The target is a phosphatase from Mammaliicoccus, possibly a single domain of it.

Target sequence: MDKVERIIKTIKAEKNRTDKHFKGIEFNIRQNEVVMIFDYDETVNNVKQDPHYIKHNKDPEWLTLEELEKIQQALHEQNIHFIERRDEFM

Starting nanobody (VHH), numbered sequentially like the target: QVQLQESGGGLVQPGGSLRLSCAASGSTFSIYFDGWYRQVPGKERELVATIFSSGNILFADSARGRFTISRGNAKNTVYLQMNNLKPEDTAVYYCWSFVNEGRYSRTWGQGTQVTVSS

Modelled complex:
């Protein structure tokens, strides 16, 4: 299965999940490197939580810019919420 | 805020092994997941390995089969065990954490030199 196809399939599955409240996707961008993060209610305010508490969330994905474009097009077509944030580089 | 300090780098012969350590301090409860990048002079930093909060591990192709990544008992330390080292593994290795303090961001250590030379 193509990486982009697998990711889109995973996002659709998370949207339909009943045991967690999937909110959408955050793309964290540094120059040409993109980390795609599955965002859930429980992960939004996890400053006081043990990082390992959220281990049942879907793992982030590393994307190329081409993969980012393809995934975002699919999310738009599916009306799935996403945001972009630019991370500062040292 | 989170601060990271690497250790364990050095000079090693091809085929040798090194164990890198990364100690995290500060607001370590904010760490979402951790990993290692490396940088050859004149090139961009590249992913080596990541250990997720799930316990799943992602390796770059160049590291797969030769490197392992793990967390210490206290969860404030991440280790990179590098075996069967090759000259092309020569780089500065950076410990790295993905941190969530209201928004996701990346935090880097200062780096530790690994040199693989015959």
């Amino acid at each position: 299965m193509d990486k982009v196809e697998r990711i889109i399939k995973t996002i659709k599955a998370e949207k339909n999940r009943t045991d967690k409240h999937f909110k959408g996707i955050e793309f964290n961008i540094r120059q040409n490197e993109v980390v795609m993060i599955f965002d859930y209610d429980e992960t939004v305010n996890n400053v006081k939580q043990d990082p390992h508490y959220i281990k049942h969330n879907k793992d982030p994905e590393w994307l190329t810019l081409e993969e980012l474009e393809k995934i975002q097009q699919a999310l738009h077509e599916q009306n799935i919420h996403f945001i972009e944030r630019r991370d500062e580089f040292m | 805020q989170v601060q990271l300090q690497e250790s364990g780098g050095g000079l090693v012969q091809p085929g040798g092994s090194l164990r890198l350590s990364c100690a995290a301090s500060g607001s370590t409860f904010s760490i979402y997941f951790d990993g290692w990048y490396r940088q050859v002079p004149g090139k961009e930093r590249e992913l080596v390995a990541t250990i997720f909060s799930s316990g799943n591990i992602l390796f770059a192709d160049s590291a797969r089969g030769r490197f392992t990544i793990s967390r210490g008992n206290a969860k404030n330390t991440v280790y990179l065990q590098m075996n069967n080292l090759k000259p092309e593994d020569t780089a500065v290795y950076y410990c790295w954490s993905f941190v969530n303090e209201g928004r996701y961001s990346r935090t880097w250590g200062q780096g530790t030199q690994v040199t693989v030379s015959s």

All structures and effects described here are computed predictions, with nothing measured in the laboratory.

The first design combines N56L, L58R and R103L, and predicted affinity decreases sharply. In the starting nanobody, Asn56 of CDR2 hydrogen-bonds to the target's Asp59, Leu58 rests against the target's Trp62, and Arg103 of CDR3 lies near the like-charged target Arg85. The variant cannot be placed reliably. Disturbing the CDR2 contacts may outweigh any relief of repulsion, and the starting sequence remains the current lead.

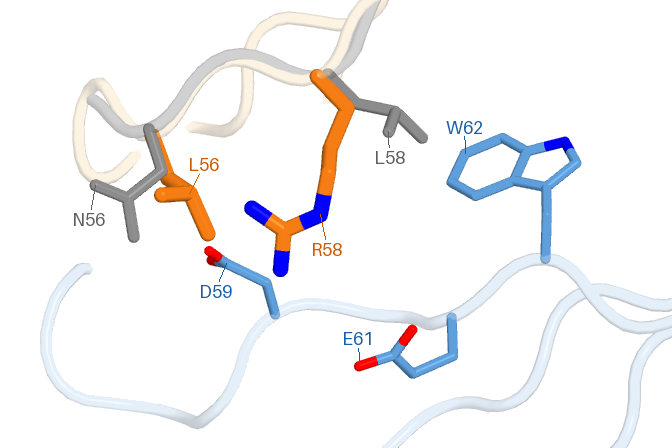
L58R and N56L, laid onto the earlier design's pose near target Asp59, Glu61 and Trp62, with old side chains gray, new ones orange and target residues blue. Each close-up shows one of several predicted models, with close polar atoms joined by dashes; the text goes by what most predictions agree on, which may be fewer bonds.

Y104F and R106W, both in CDR3, are together predicted to boost binding. Phe104 keeps the tyrosine's contacts with target Glu26 and Ile37 and adds Asp39. Arg106 forms salt bridges with target Glu33 and Asp87 but sits close to Arg30. Trp106 gives up these charge interactions, retains a hydrogen bond to target Asn28 and lies against Arg30 and Val35. Broad, uncharged rings plausibly suit these strands, and this design becomes the current lead.

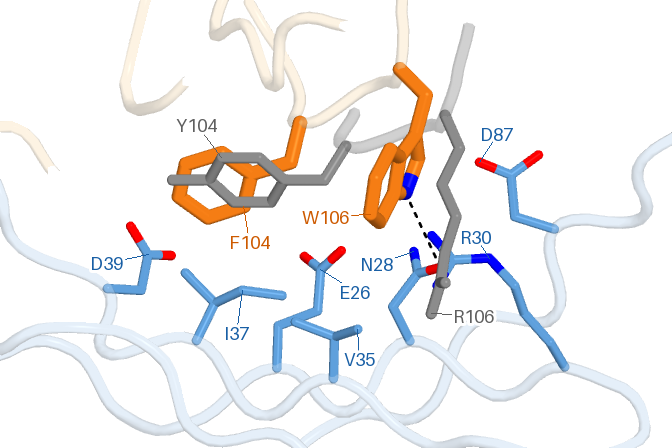
R106W and Y104F beside target Glu26, Asn28, Arg30, Val35 and Ile37.

With S30G, F52Y and S53R, predicted affinity increases. In CDR2, Tyr52 stays against target Asp59 and Pro60 and hydrogen-bonds to Trp62, which the phenylalanine only touches. Arg53 trades the serine's hydrogen bond to the backbone of target Ile54 for a salt bridge with Glu42. Position 30 in CDR1 makes no lasting contact either way. The pose also shifts, bringing the binder's Trp106 against target Trp62, so credit is hard to assign. All three changes are carried forward.

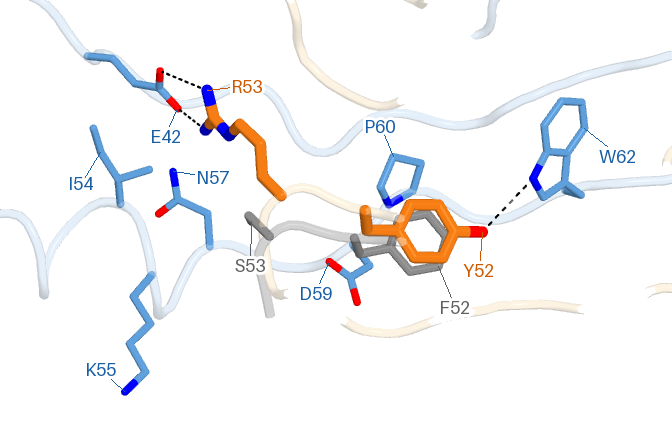
F52Y and S53R with target Glu42, Ile54, Asp59, Pro60 and Trp62.

The pair F98G and F104N is predicted to diminish binding severely. In the current lead these CDR3 phenylalanines flank target Ile37, with Phe98 also touching Asn28 and Phe104 touching Glu26. No dependable pose emerges for the variant, probably because glycine and asparagine leave little nonpolar surface to cover the isoleucine.

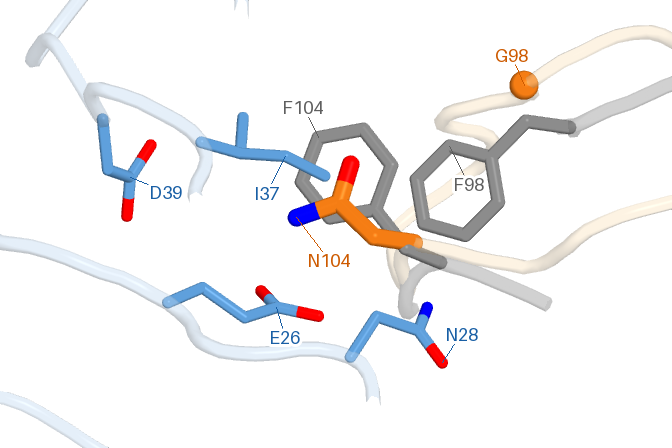
F104N and F98G near target Glu26, Asn28, Ile37 and Asp39.

Predicted affinity falls steeply with N56S and F104L. Yet the binder's Ser56 still hydrogen-bonds to target Asp59, and Leu104 still meets target Glu26 and Ile37. Leucine may cover this patch less well than a flat ring, but the contacts themselves do not explain the loss.

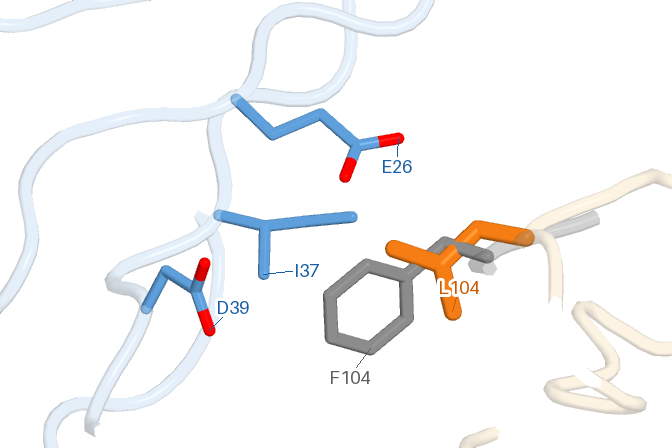
F104L beside target Glu26, Ile37 and Asp39.

Two CDR1 changes, Y32I and F33M, are predicted to boost binding. Position 32 moves from target Ile37 to Pro60. Where Phe33 touches only Pro60, Met33 reaches target Val35 and Trp62 as well, suggesting that a flexible nonpolar chain fits better among these hydrophobic residues. This design takes over as the current lead.

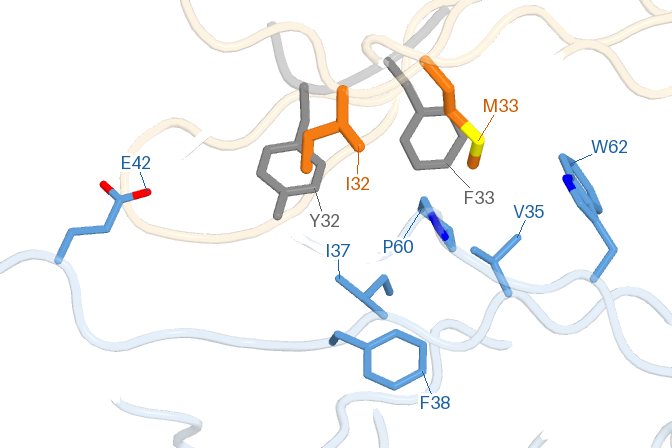
F33M and Y32I with target Val35, Ile37, Pro60 and Trp62.

Combining Y52M with F104R greatly decreases predicted affinity. The binder's Met52 touches target Asp59 but loses the tyrosine's contacts with Pro60 and Trp62. Arg104 stays against target Ile37 and forms salt bridges with Glu26 and Asp39, while the binder's Phe98 leaves target Asn28. The new charge pairs apparently cannot compensate for the loss of two aromatic rings.

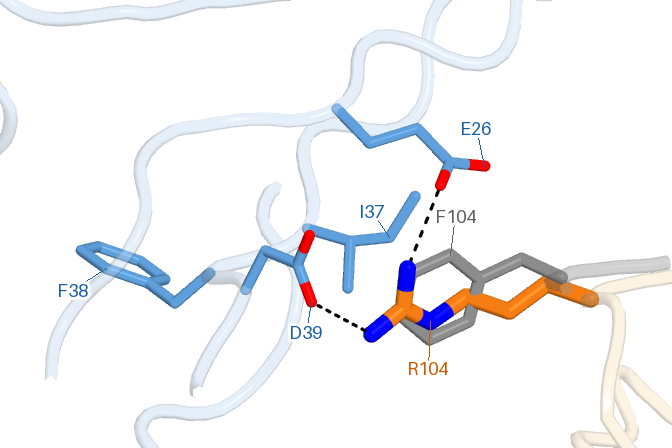
F104R among target Glu26, Ile37, Phe38 and Asp39.

A design carrying Y52S, F98I and F104V is predicted to diminish binding, and its pose shifts. Ser52 hydrogen-bonds to target Asp59 but reaches neither Pro60 nor Trp62. Ile98 only grazes the target, while Val104 keeps target Glu26 and Ile37, loses Asp39 and gains a backbone hydrogen bond to Arg85. The smaller side chains probably fill the interface less completely.

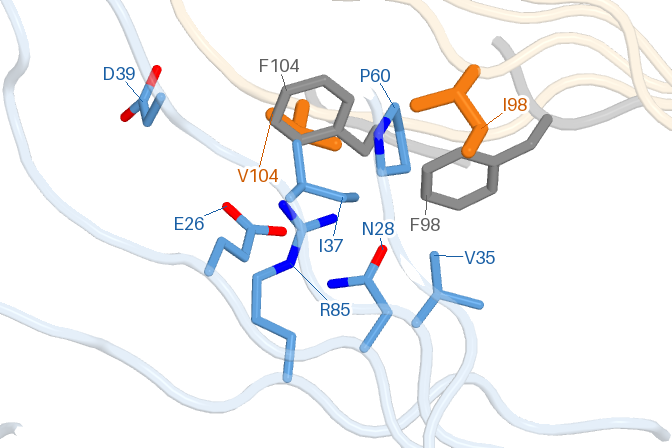
F104V and F98I near target Glu26, Asn28, Val35, Ile37 and Arg85.

R53S and E101R leave predicted affinity essentially unchanged, so the current lead stands. In that lead, Arg53 touches target Ile54 but no longer shows its salt bridge, and the serine touches target Tyr53 instead. Position 101 in CDR3 has no persistent partner with either charge. Neither position seems to carry much of the interface.

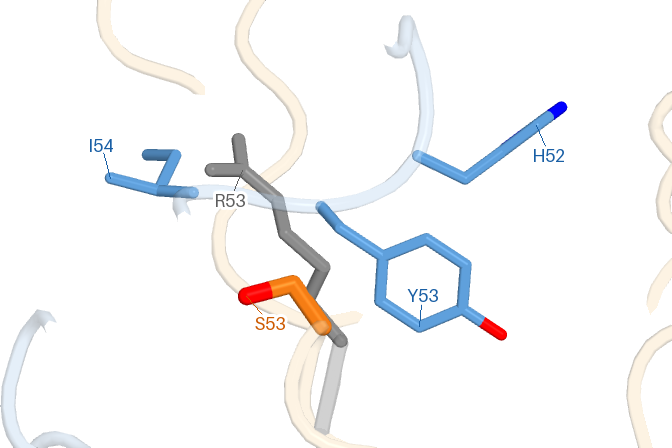
R53S next to target His52, Tyr53 and Ile54.

T50M, Y52R and F98L together bring a large decrease in predicted affinity, and the model finds no convincing placement. The binder's Thr50 only brushes target Trp62, so methionine could crowd that spot. Arginine removes the Tyr52 ring from target Pro60, and leucine replaces the ring over target Asn28 and Ile37. Their separate effects cannot be resolved.

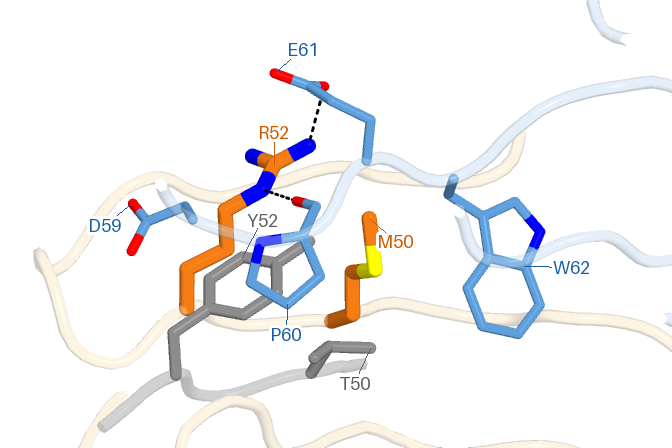
Y52R and T50M near target Asp59, Pro60, Glu61 and Trp62.

Y52P with F98N is predicted to diminish binding heavily, leaving the pose uncertain. Proline cannot reproduce the tyrosine's reach across target Asp59, Pro60 and Trp62, and it may distort CDR2. Asparagine puts a polar amide where Phe98 covers target Ile37.

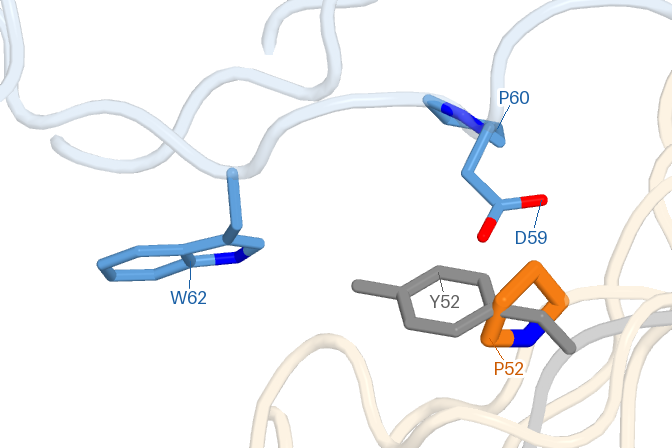
Y52P beside target Asp59, Pro60 and Trp62.

With F98L and W106F, predicted affinity holds about level. Leu98 keeps target Ile37 but not Asn28. Phe106 touches target Asn28 and Val35, without the tryptophan's hydrogen bond or its reach to Arg30 and Trp62. New hydrogen bonds, from the binder's Thr50, Tyr52 and Asn100 to target Trp62, the Pro60 backbone and Glu42 respectively, may offset these losses. The current lead is retained.

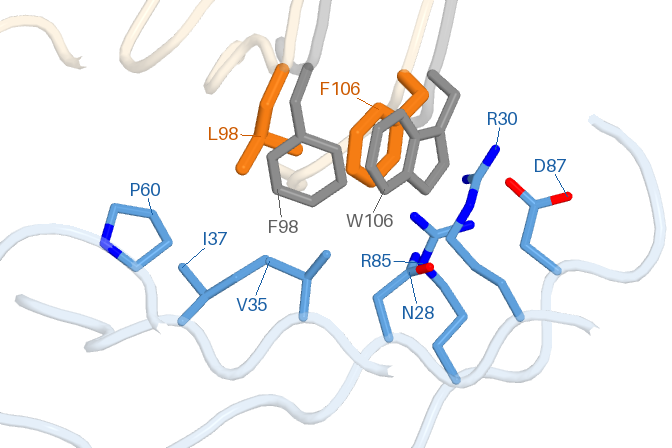
W106F and F98L with target Asn28, Arg30, Val35 and Ile37.

F98I and W106D are predicted to make little difference to binding and are not adopted. Ile98 holds on to target Ile37 but loses Asn28. Asp106 keeps the hydrogen bond to target Asn28 and exchanges the tryptophan's packing for salt bridges with Arg30 and Arg85, despite the like-charged Asp87 nearby. Charge pairing thus appears to be an alternative to a ring here.

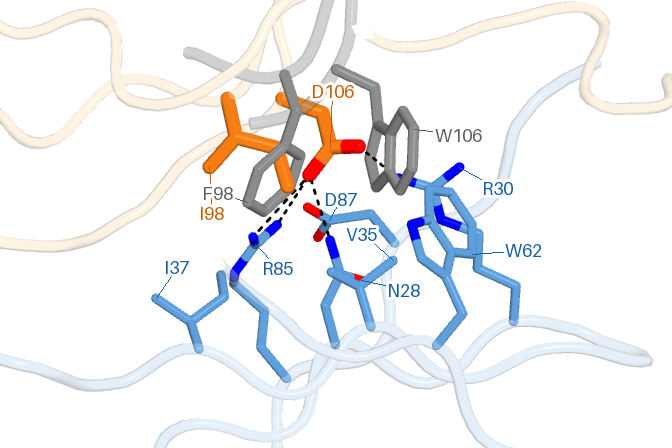
W106D and F98I among target Asn28, Arg30, Ile37, Arg85 and Asp87.

Predicted affinity decreases markedly under I32M, L58I and W106Q. The binder's contacts from position 32 to target Pro60 and from position 58 to target Trp62 both become marginal. Gln106 hydrogen-bonds to target Arg30 but loses Asn28, Val35 and Trp62. Looser contact at all three sites is a likely cause.

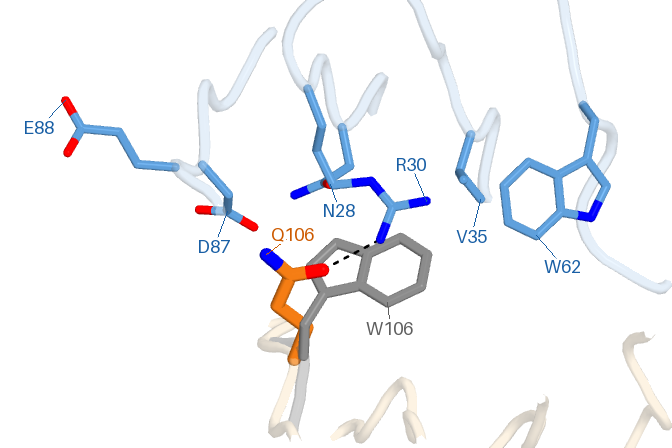
W106Q near target Asn28, Arg30, Val35 and Trp62.

Y52F and L58V have a roughly neutral effect on predicted affinity, and the current lead stays. Phe52 still lies against target Asp59 and Pro60, while the binder's Thr50 takes over hydrogen bonding to target Trp62. Val58 no longer reaches that tryptophan. The ring at position 52 therefore seems more important than its hydroxyl, and the Leu58 contact appears dispensable.

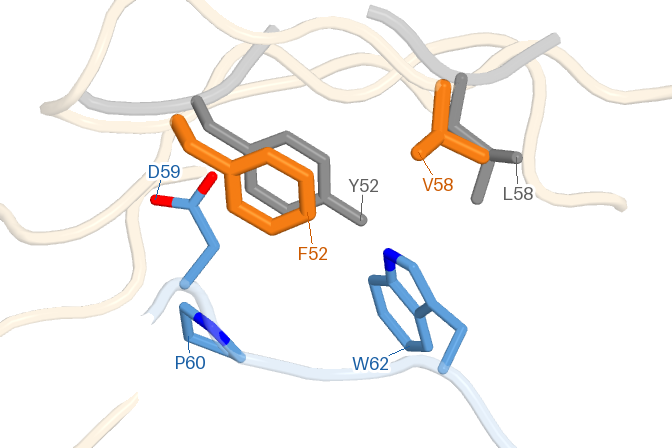
Y52F and L58V with target Asp59, Pro60 and Trp62.

The combination of R53Y and W106I is predicted to diminish binding greatly. The binder's Tyr53 keeps target Ile54 and adds Lys55, but Ile106 merely skims target Asn28, Arg30 and Asp87, with no hydrogen bond. The binder's Ile32 and Met33 also lose target Pro60 and Trp62, respectively. Isoleucine offers neither a broad face nor a charge, which may contribute.

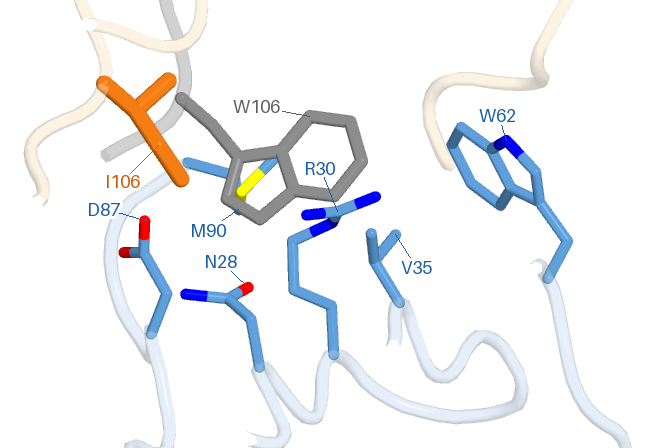
W106I beside target Asn28, Arg30, Val35, Trp62 and Asp87.

With M33R, Y52F and L58K, predicted affinity drops far below that of the current lead, and no trustworthy pose is found. Phe52 has already been tolerated, so suspicion falls on the new charges. Arg33 replaces a methionine nestled among target Val35, Pro60 and Trp62, and Lys58 replaces a leucine against Trp62. Burying charge on this nonpolar patch is probably costly.

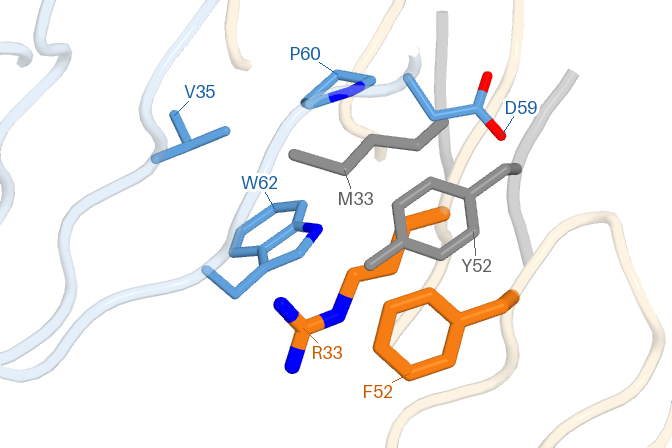
M33R and Y52F near target Val35, Asp59, Pro60 and Trp62.

T50S and F98W are predicted to diminish binding substantially. Ser50 brushes target Trp62 much as threonine does, and Trp98 keeps target Asn28 and Ile37. However, the binder's Trp106 loses its hold on target Asn28, and Ile32 leaves target Pro60. The larger ring may displace its neighbours.

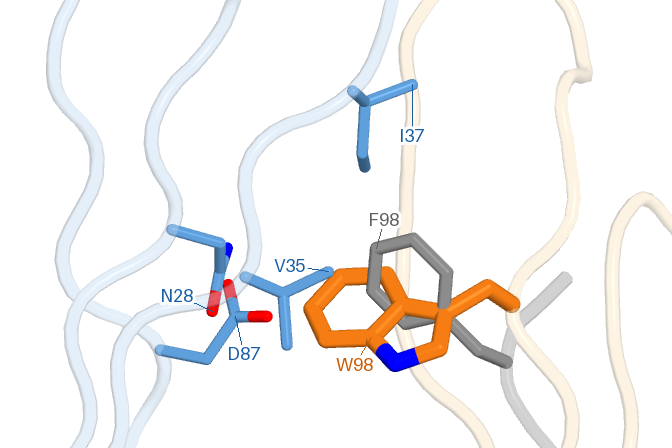
F98W with target Asn28, Val35, Ile37 and Asp87.

S54R paired with W106Y causes a steep decrease in predicted affinity, with no reliable pose. Arginine replaces the small CDR2 serine that hydrogen-bonds to target Asp59, and tyrosine replaces the tryptophan spanning target Asn28, Arg30, Val35 and Trp62. Since phenylalanine is tolerated at 106, the bulk of Arg54 is a plausible cause, although the tyrosine hydroxyl cannot be excluded.

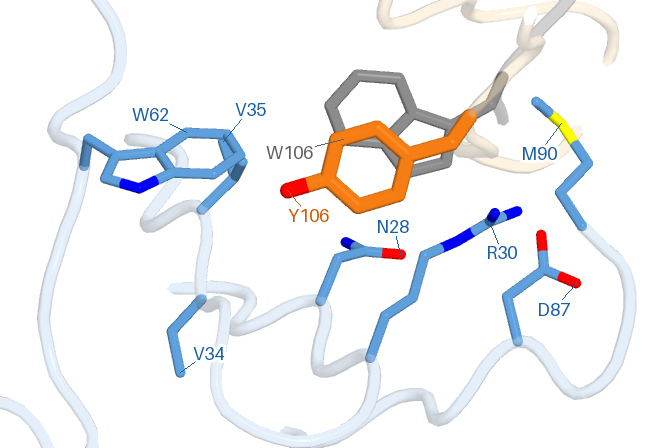
W106Y near target Asn28, Arg30, Val35 and Trp62.

The best design overall carries S30G, Y32I, F33M, F52Y, S53R, Y104F and R106W. Its predicted affinity is far higher than that of the starting nanobody, though the modelled interface is only moderately certain.

Final sequence: QVQLQESGGGLVQPGGSLRLSCAASGSTFGIIMDGWYRQVPGKERELVATIYRSGNILFADSARGRFTISRGNAKNTVYLQMNNLKPEDTAVYYCWSFVNEGRFSWTWGQGTQVTVSS

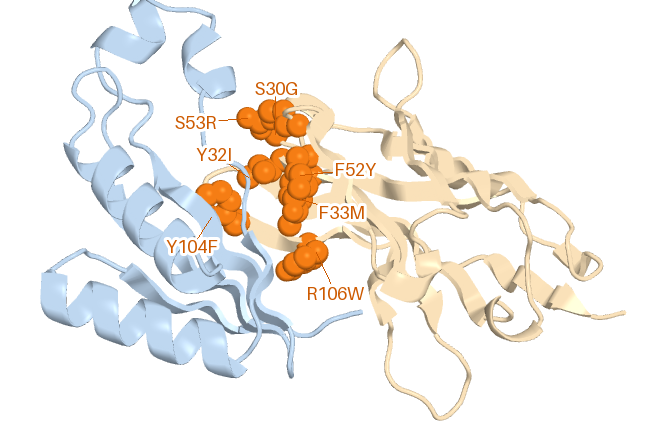
The final complex, with the target pale blue, the binder pale orange and the side chains that differ from the start as orange spheres.

The predictions favor a binder that covers the target's Val35, Ile37, Pro60 and Trp62 with nonpolar side chains and hydrogen-bonds to the neighbouring Asn28 and Asp59. In CDR3, this means phenylalanine at 104 and a medium-sized hydrophobe at 98, where leucine or isoleucine can stand in for phenylalanine. Position 106 suits tryptophan, with phenylalanine or an aspartate paired to the target's arginines as alternatives. In CDR1, Ile32 and Met33 are favored together. CDR2 is best served by an aromatic ring at 52, with Ser54 and Asn56 facing target Asp59. The binder's Trp96 against target Trp62 and its framework Tyr37 against target Glu33 persist, but are never varied.

The predictions disfavor non-aromatic residues at binder positions 52 and 104, glycine, asparagine or tryptophan at 98, glutamine or isoleucine at 106, and positive charges at 33, 54 or 58. Because every design combines changes, each of these preferences is an inference.